# Replacements in a nanobody against a nuclear transport factor 2 family protein

The binder covers a largely helical surface of a nuclear transport factor 2 family protein from Sphingomonadales, along with neighboring loops and strands that contribute aromatic and charged side chains.

Target sequence: MTNLTEFAQQWIDDWNSHVLERVLDHYSEDAEFRSPFAEKRTGNGIVKGKAALRNSWGPAFALRPNLKFTLKNCFVGHRTLAIHYSDELGREVIETLVFDENGKATFGSGCYA

Starting nanobody sequence: DVQLVESGGGLVQPGGSLRLSCAASGRSISDDAMGWFRQAPGKEREFVVAISSGGKSYDAVSLEGRFTISRDNAKNTVYLQINSLRPEDTAVYYCASNRPDPDFGGSVDGYFEYWGQGTLVTVSS

The predicted pose of the binder on its target:
């Protein structure tokens, strides 16, 4: 089993670095990300491909310059990780990631309380 | 409500430099995050560079630091300095703005609500 518990902390640290490519390095080129906030803003809650993720997540650091995630817990399944964290606004989030055989995330979904 | 108008595009030689301007009207942008995006023919719009209201900039690493955003809040204007221009930089360049919205910032969606009409930059080959 891939050491997904260590991955969870690394994923949090990379987001907290505000260095987009550190985050994107965890994702495959064809990764899919699902977000209810993207759906609310654009009518499309599915972001497909690393180029589209870069376009979505890159400007987010300018919008949230105090972005900080705090790891609360994680749960591990078959090539699947659920990361429970809180953000700098006090919101509780579950991020579910699914991985390919090379350890790259091919799917991500942010779920909120 | 804010209206954004880009200017300064045109035809340039490879290796040259160009400065684009984005004039905002309707309200002050001093509390906004501002960004530049571009869209080449047949391609999806891509992120170039953004600047927070506090003045910290975030660029696309693949652009190798050739693109610099700055803001002049007294003039309600942002700028994009493009250096070492290459033919692949040919695109329509768009200015964008958004006020930070904590209710929409639950995930890390970098959604910009207001957009200009764009200004065309053509780099000759």
């Amino acid at each position: 089993m891939t050491n997904l518990t260590e991955f969870a902390q690394q994923w949090i640290d990379d987001w907290n670095s505000h260095v987009l490519e550190r985050v994107l390095d965890h994702y495959s080129e064809d990764a899919e990300f699902r977000s209810p906030f993207a759906e609310k803003r654009t009518g499309n809650g599915i972001v497909k491909g690393k180029a589209a993720l870069r376009n979505s997540w890159g400007p987010a650091f300018a919008l949230r310059p105090n972005l900080k995630f705090t790891l609360k817990n994680c749960f591990v399944g078959h090539r699947t990780l659920a990361i429970h964290y809180s953000d700098e606004l006090g919101r509780e989030v579950i991020e579910t990631l699914v991985f390919d055989e090379n350890g790259k995330a091919t799917f991500g979904s942010g779920c909120y309380a | 409500d804010v209206q954004l108008v880009e200017s300064g595009g045109g035809l340039v030689q490879p290796g040259g430099s160009l400065r684009l301007s984005c004039a905002a009207s309707g309200r002050s942008i001093s509390d906004d995050a501002m960004g530049w995006f571009r869209q080449a023919p047949g391609k999806e719009r891509e992120f170039v560079v953004a600047i927070s209201s506090g003045g910290k900039s975030y660029d696309a690493v693949s652009l190798e630091g050739r693109f610099t955003i700055s803001r002049d809040n007294a003039k309600n204007t942002v700028y994009l300095q493009i250096n070492s221009l290459r033919p692949e930089d040919t695109a329509v360049y768009y200015c964008a703005s958004n006020r930070p919205d904590p209710d929409f910032g639950g995930s890390v969606d970098g959604y910009f609500e207001y957009w200009g009409q764009g200004t065309l930059v053509t780099v000759s080959s």

Numbering is sequential along each chain and follows no antibody scheme. The binder's framework, CDR1 and CDR2 meet the target mainly from N55 to P65, while CDR3 reaches target W15, R41, W57 and F69. All structures, gains, losses and neutral effects are computational estimates, not measurements.

Each trial makes replacements in the template, the best binder so far, which is initially the starting nanobody.

## Trial 1: Y58→R and G105→L

In CDR2, Y58 rests against target F61 and A62; in CDR3, the G105 backbone hydrogen-bonds to target R91. Carrying Y58→R and G105→L, the binder is predicted to interact far more weakly than the template. No reliable pose emerges, so contacts cannot explain the loss.

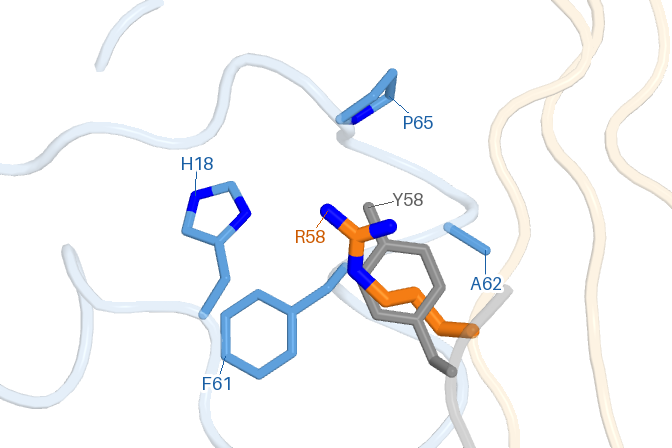
Y58→R near target H18, F61, A62 and P65, with the old side chain gray, the new one orange and target residues blue. Each close-up shows one of several predicted models, with close polar atoms joined by dashes; the description keeps to bonds found in a majority of the models.

## Trial 2: P100→L and G105→S

P100, in CDR3, grazes target L63, and G105 bonds to target R91. The predicted change in binding is a decrease. L100 packs against L63 and S105 keeps the backbone bond, leaving no evident cause.

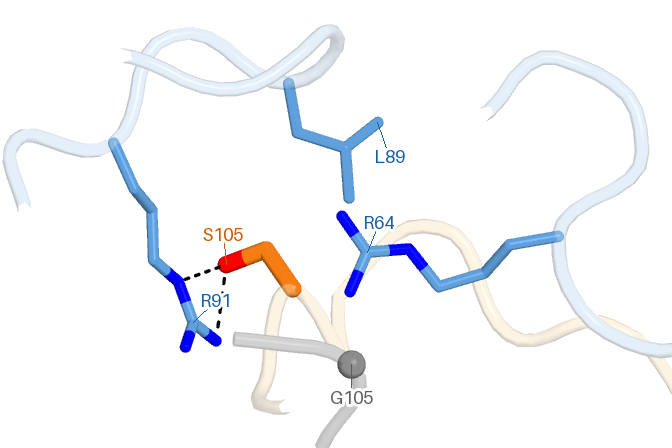
G105→S near target R64, L89 and R91.

## Trial 3: S52→L and F112→L

S52, in CDR2, contacts target A62 and P65, while binder F112 covers target P59 and L63. The two leucines give a severely compromised predicted affinity. The complex cannot be modelled with confidence; crowding at 52 and loss of the ring at 112 are both possible causes.

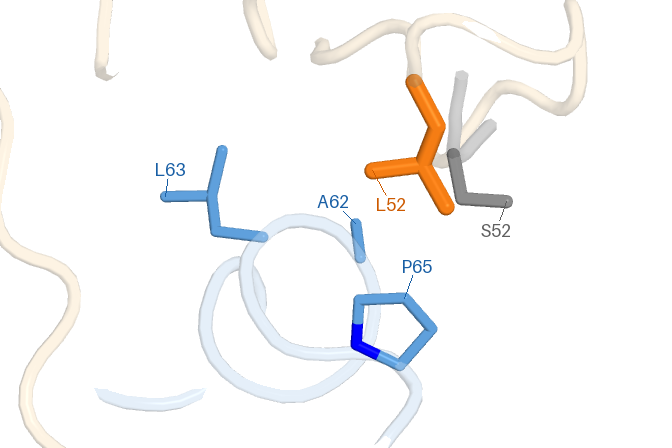
S52→L near target A62, L63 and P65.

## Trial 4: N98→Y and S107→D

In CDR3, N98 brushes target L63, while S107 touches target Y112 and bonds through its backbone to target R64. With N98→Y and S107→D, the modelled complex appears much less stable than the template's. Its geometry is uncertain, although burying a charge at 107 could be costly.

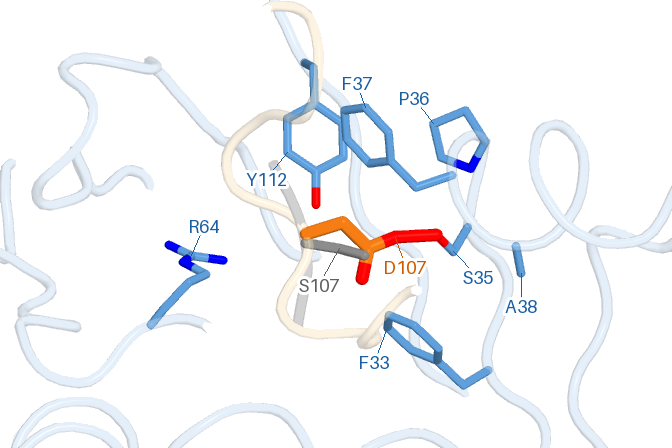
S107→D near target F33, S35, F37, R64 and Y112.

## Trial 5: F104→Y and S107→G

F104, in CDR3, lies against target R41, and S107 contacts target R64 and Y112. The pair is predicted to benefit binding and enters the template. Y104 reaches both R41 and R64, G107 keeps the backbone bond to R64, and binder V108 gains target F33. Tyrosine may suit the polar arginine surroundings, and glycine may let the loop settle.

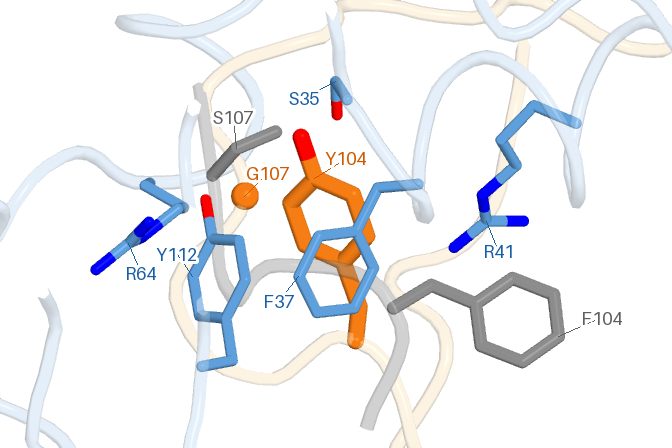
S107→G and F104→Y near target S35, F37, R41, R64 and Y112.

## Trial 6: D101→N and G107→L

D101, in CDR3, forms a salt bridge with target R41, and the G107 backbone bonds to target R64. The variant's predicted interaction roughly matches that of the template, which is retained. L107 nestles among target W11, W15, F33 and F69 and bonds through its backbone to target Y112. This burial may offset the lost salt bridge and two other losses: binder V108 with F33, and binder D109 with target S35.

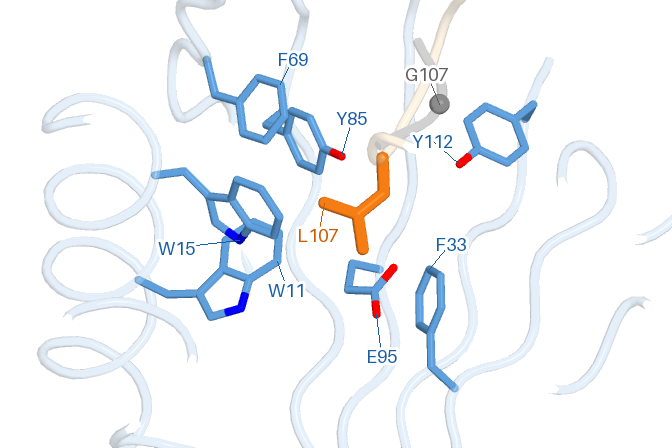
G107→L near target W11, W15, F33, F69 and Y112.

## Trial 7: I51→L and G105→E

I51, in CDR2, grazes target A62, and G105 now only skims target D87, L89 and R91. Predicted binding increases, and both replacements are kept. L51 remains peripheral, and E105 lightly touches target F37, R41 and R91. Binder N98 gains target L63 and binder Y111 gains target A38, while some other contacts lapse. Attraction between glutamate and the arginines may help, but no salt bridge appears.

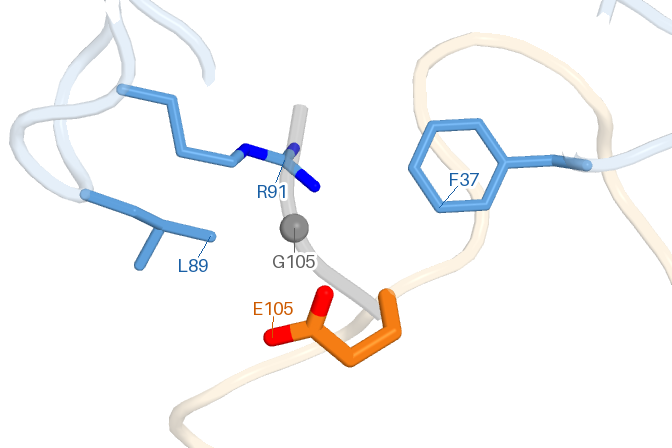
G105→E near target F37, L89 and R91.

## Trial 8: N98→F and P100→L

N98 now sits against target L63, while P100 has no lasting contact. Together, N98→F and P100→L improve predicted affinity and join the template. F98 covers target P59 and L63, and L100 lies along target R64. The added nonpolar packing plausibly outweighs contacts lost by binder Y104, V108 and D109. P100→L also featured in trial 2, so its value may depend on its partners.

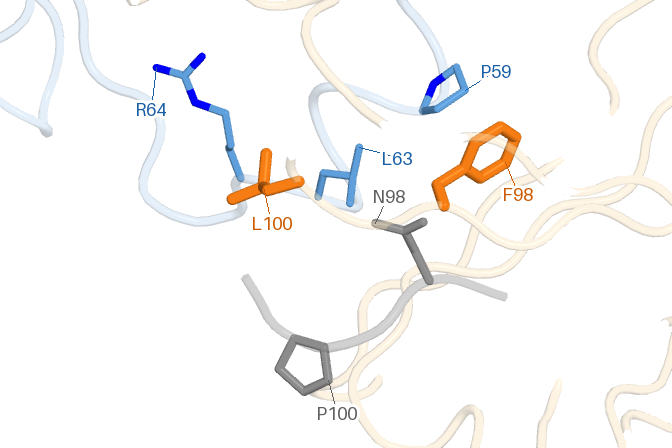
N98→F and P100→L near target P59, L63 and R64.

## Trial 9: V108→Q and D109→I

In CDR3, V108 is lodged among target W15, W57 and F69; D109 hydrogen-bonds to target S35 and, through its backbone, target R41. The variant's modelled complex appears far less stable. Q108 instead meets target P36, and I109 meets target F37, R64 and R91. Reversing the polarity of both positions probably dislodges the loop from the aromatic pocket.

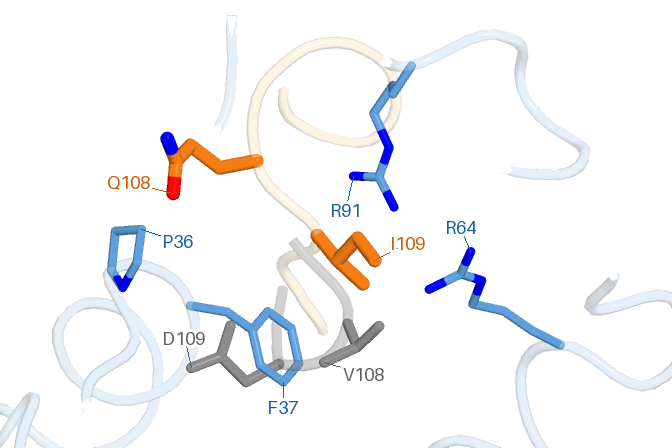
D109→I and V108→Q near target P36, F37, R64 and R91, with the old binder laid onto the new pose.

## Trial 10: Y58→I and D101→F

Y58 contacts target F61 and A62 and hydrogen-bonds to the F61 backbone; D101 now has no persistent partner. The pair is predicted to be strongly detrimental. I58 keeps the packing but cannot make the hydrogen bond, and F101 finds no steady contact. The missing bond and an unused hydrophobic ring may outweigh gains elsewhere, including a salt bridge from binder E105 to target K40.

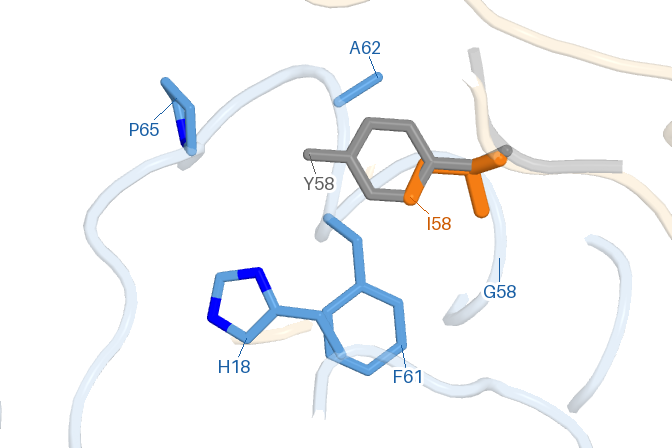
Y58→I near target H18, G58, F61, A62 and P65.

## Trial 11: L51→I and F98→A

L51 grazes target A62, and F98 covers target P59 and L63. Carrying L51→I and F98→A, the binder is expected to interact more weakly than the template. I51 is as peripheral as L51, whereas A98 hardly reaches L63. Loss of the ring is the likelier cause, despite new contacts elsewhere.

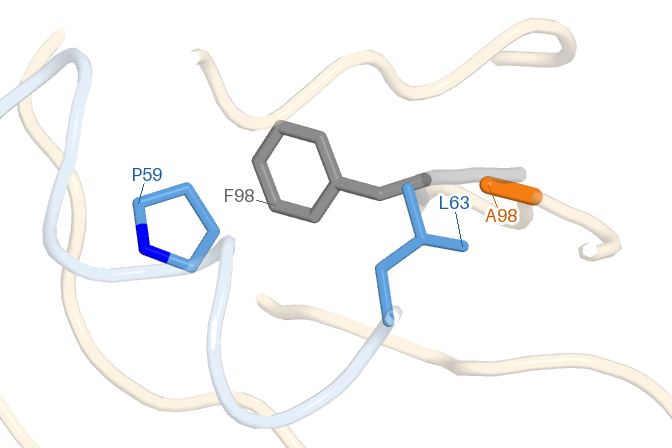
F98→A near target P59 and L63.

## Trial 12: Y104→F and G107→S

Y104 now rests on target R64 and L89, while G107 lightly touches target F37, R64 and Y112. Restoring the starting residues produces a large decrease in predicted binding. F104 only skims target R41 and R91, although S107 packs against F37 and Y112 and bonds to R64. This supports the pair from trial 5 without separating its members.

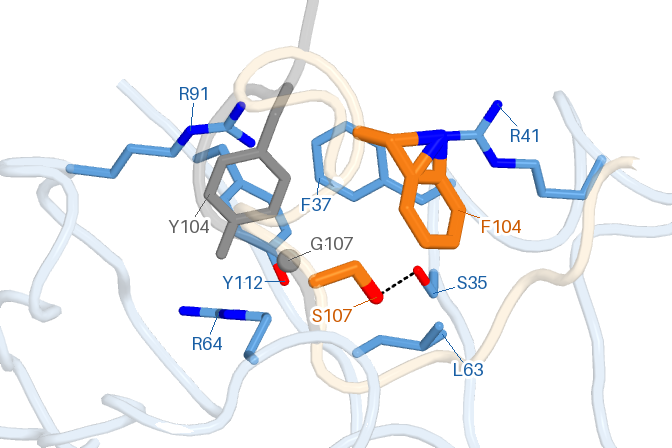
G107→S and Y104→F near target F37, R41, R64, R91 and Y112.

## Trial 13: Y104→D and V108→P

Y104 contacts target R64 and L89, and V108 occupies the pocket of target W15, W57 and F69. Predicted affinity is compromised by these replacements. D104 lies against target F37 instead, and P108 retains only W15. A poorly filled pocket and the missing tyrosine ring could each contribute.

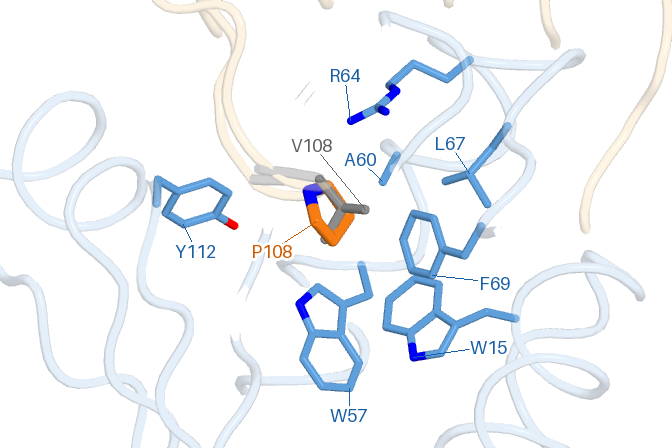
V108→P near target W15, W57 and F69.

## Trial 14: S52→L and S53→L

In CDR2, S52 abuts target A62 and S53 just reaches it. With both leucines, the modelled complex appears much less stable. L52 retains A62, while L53 adds a backbone hydrogen bond to it and touches target L63. These contacts do not explain the loss, though trial 3 also suggests limited room at 52.

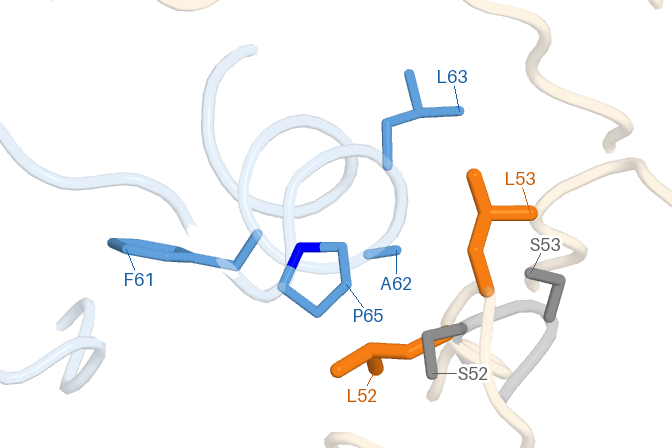
S52→L and S53→L near target F61, A62, L63 and P65.

## Trial 15: A50→W and L100→D

A50, in CDR2, brushes target G58 and A62; L100 lies along target R64. The pair is predicted to be highly detrimental. W50 presses on G58 and A62, but binder F47 loses G58 and its bond to target N55, and binder Y58 stops packing against target F61. D100 only grazes target L63. The bulky indole may wedge the surfaces apart.

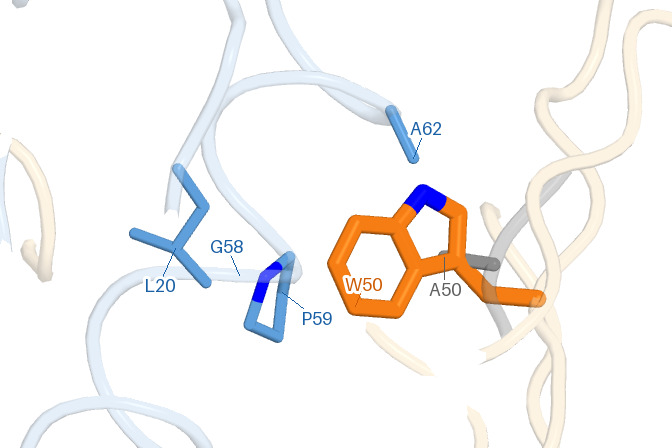
A50→W near target L20, G58, P59 and A62.

## Trial 16: G106→I and G107→R

These CDR3 glycines skim target F37 and R64, with G106 also near target D87 and R91, and G107 near target Y112. The variant's predicted interaction is far weaker than the template's. I106 contacts R64 and bonds to R91; R107 contacts F37 and bonds to Y112. Backbone strain or added positive charge near target arginines may outweigh these contacts.

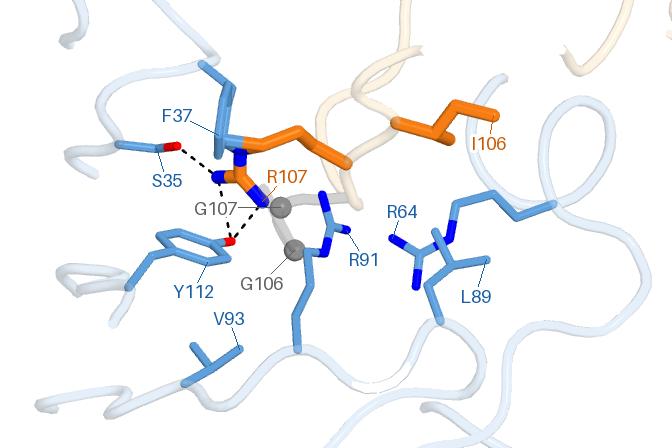
G107→R and G106→I near target F37, R64, R91 and Y112.

## Trial 17: L51→Y and Y58→D

L51 grazes target A62, while Y58 provides packing and a hydrogen bond at target F61. Predicted binding decreases sharply. Y51 stays marginal, D58 holds no steady contact, and binder A33 loses target L63. Removal of the tyrosine at 58 is the more plausible cause, consistent with trials 1 and 10.

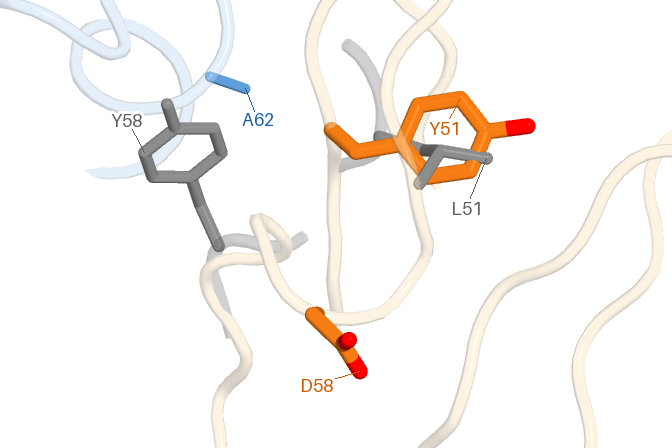
Y58→D and L51→Y near target A62, with the old binder laid onto the new pose.

## The resulting design

The best design is the template from trial 8, carrying I51→L, N98→F, P100→L, F104→Y, G105→E and S107→G. It is predicted to bind far better than the starting nanobody, with a confidently modelled interface.

Final sequence: DVQLVESGGGLVQPGGSLRLSCAASGRSISDDAMGWFRQAPGKEREFVVALSSGGKSYDAVSLEGRFTISRDNAKNTVYLQINSLRPEDTAVYYCASFRLDPDYEGGVDGYFEYWGQGTLVTVSS

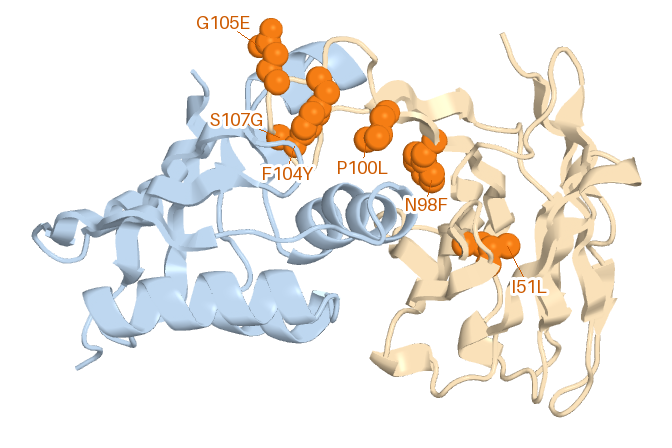
The final complex, with the target pale blue, the binder pale orange and side chains that differ from the start as orange spheres.

## What the target favors

The predictions favor nonpolar cover for target P59 and L63, supplied by binder F98 and Y111. They favor tyrosine at binder 58, which both packs and hydrogen-bonds at target F61, and a compact hydrophobic residue, V108, among target W15, W57 and F69. Binder Y104 and L100 flank target R64, D109 bonds to target S35, and E113 pairs with target R41. Framework R45 and F47 hold target N55 through backbone bonds.

Because replacements come in pairs, individual preferences remain inferences. Glycine is favored at binder 107, with leucine apparently tolerated. The predictions discourage charge at 107, bulk at 50, 52, 53 and 106, glutamine or proline at 108, and loss of the rings at 58, 98 and 104.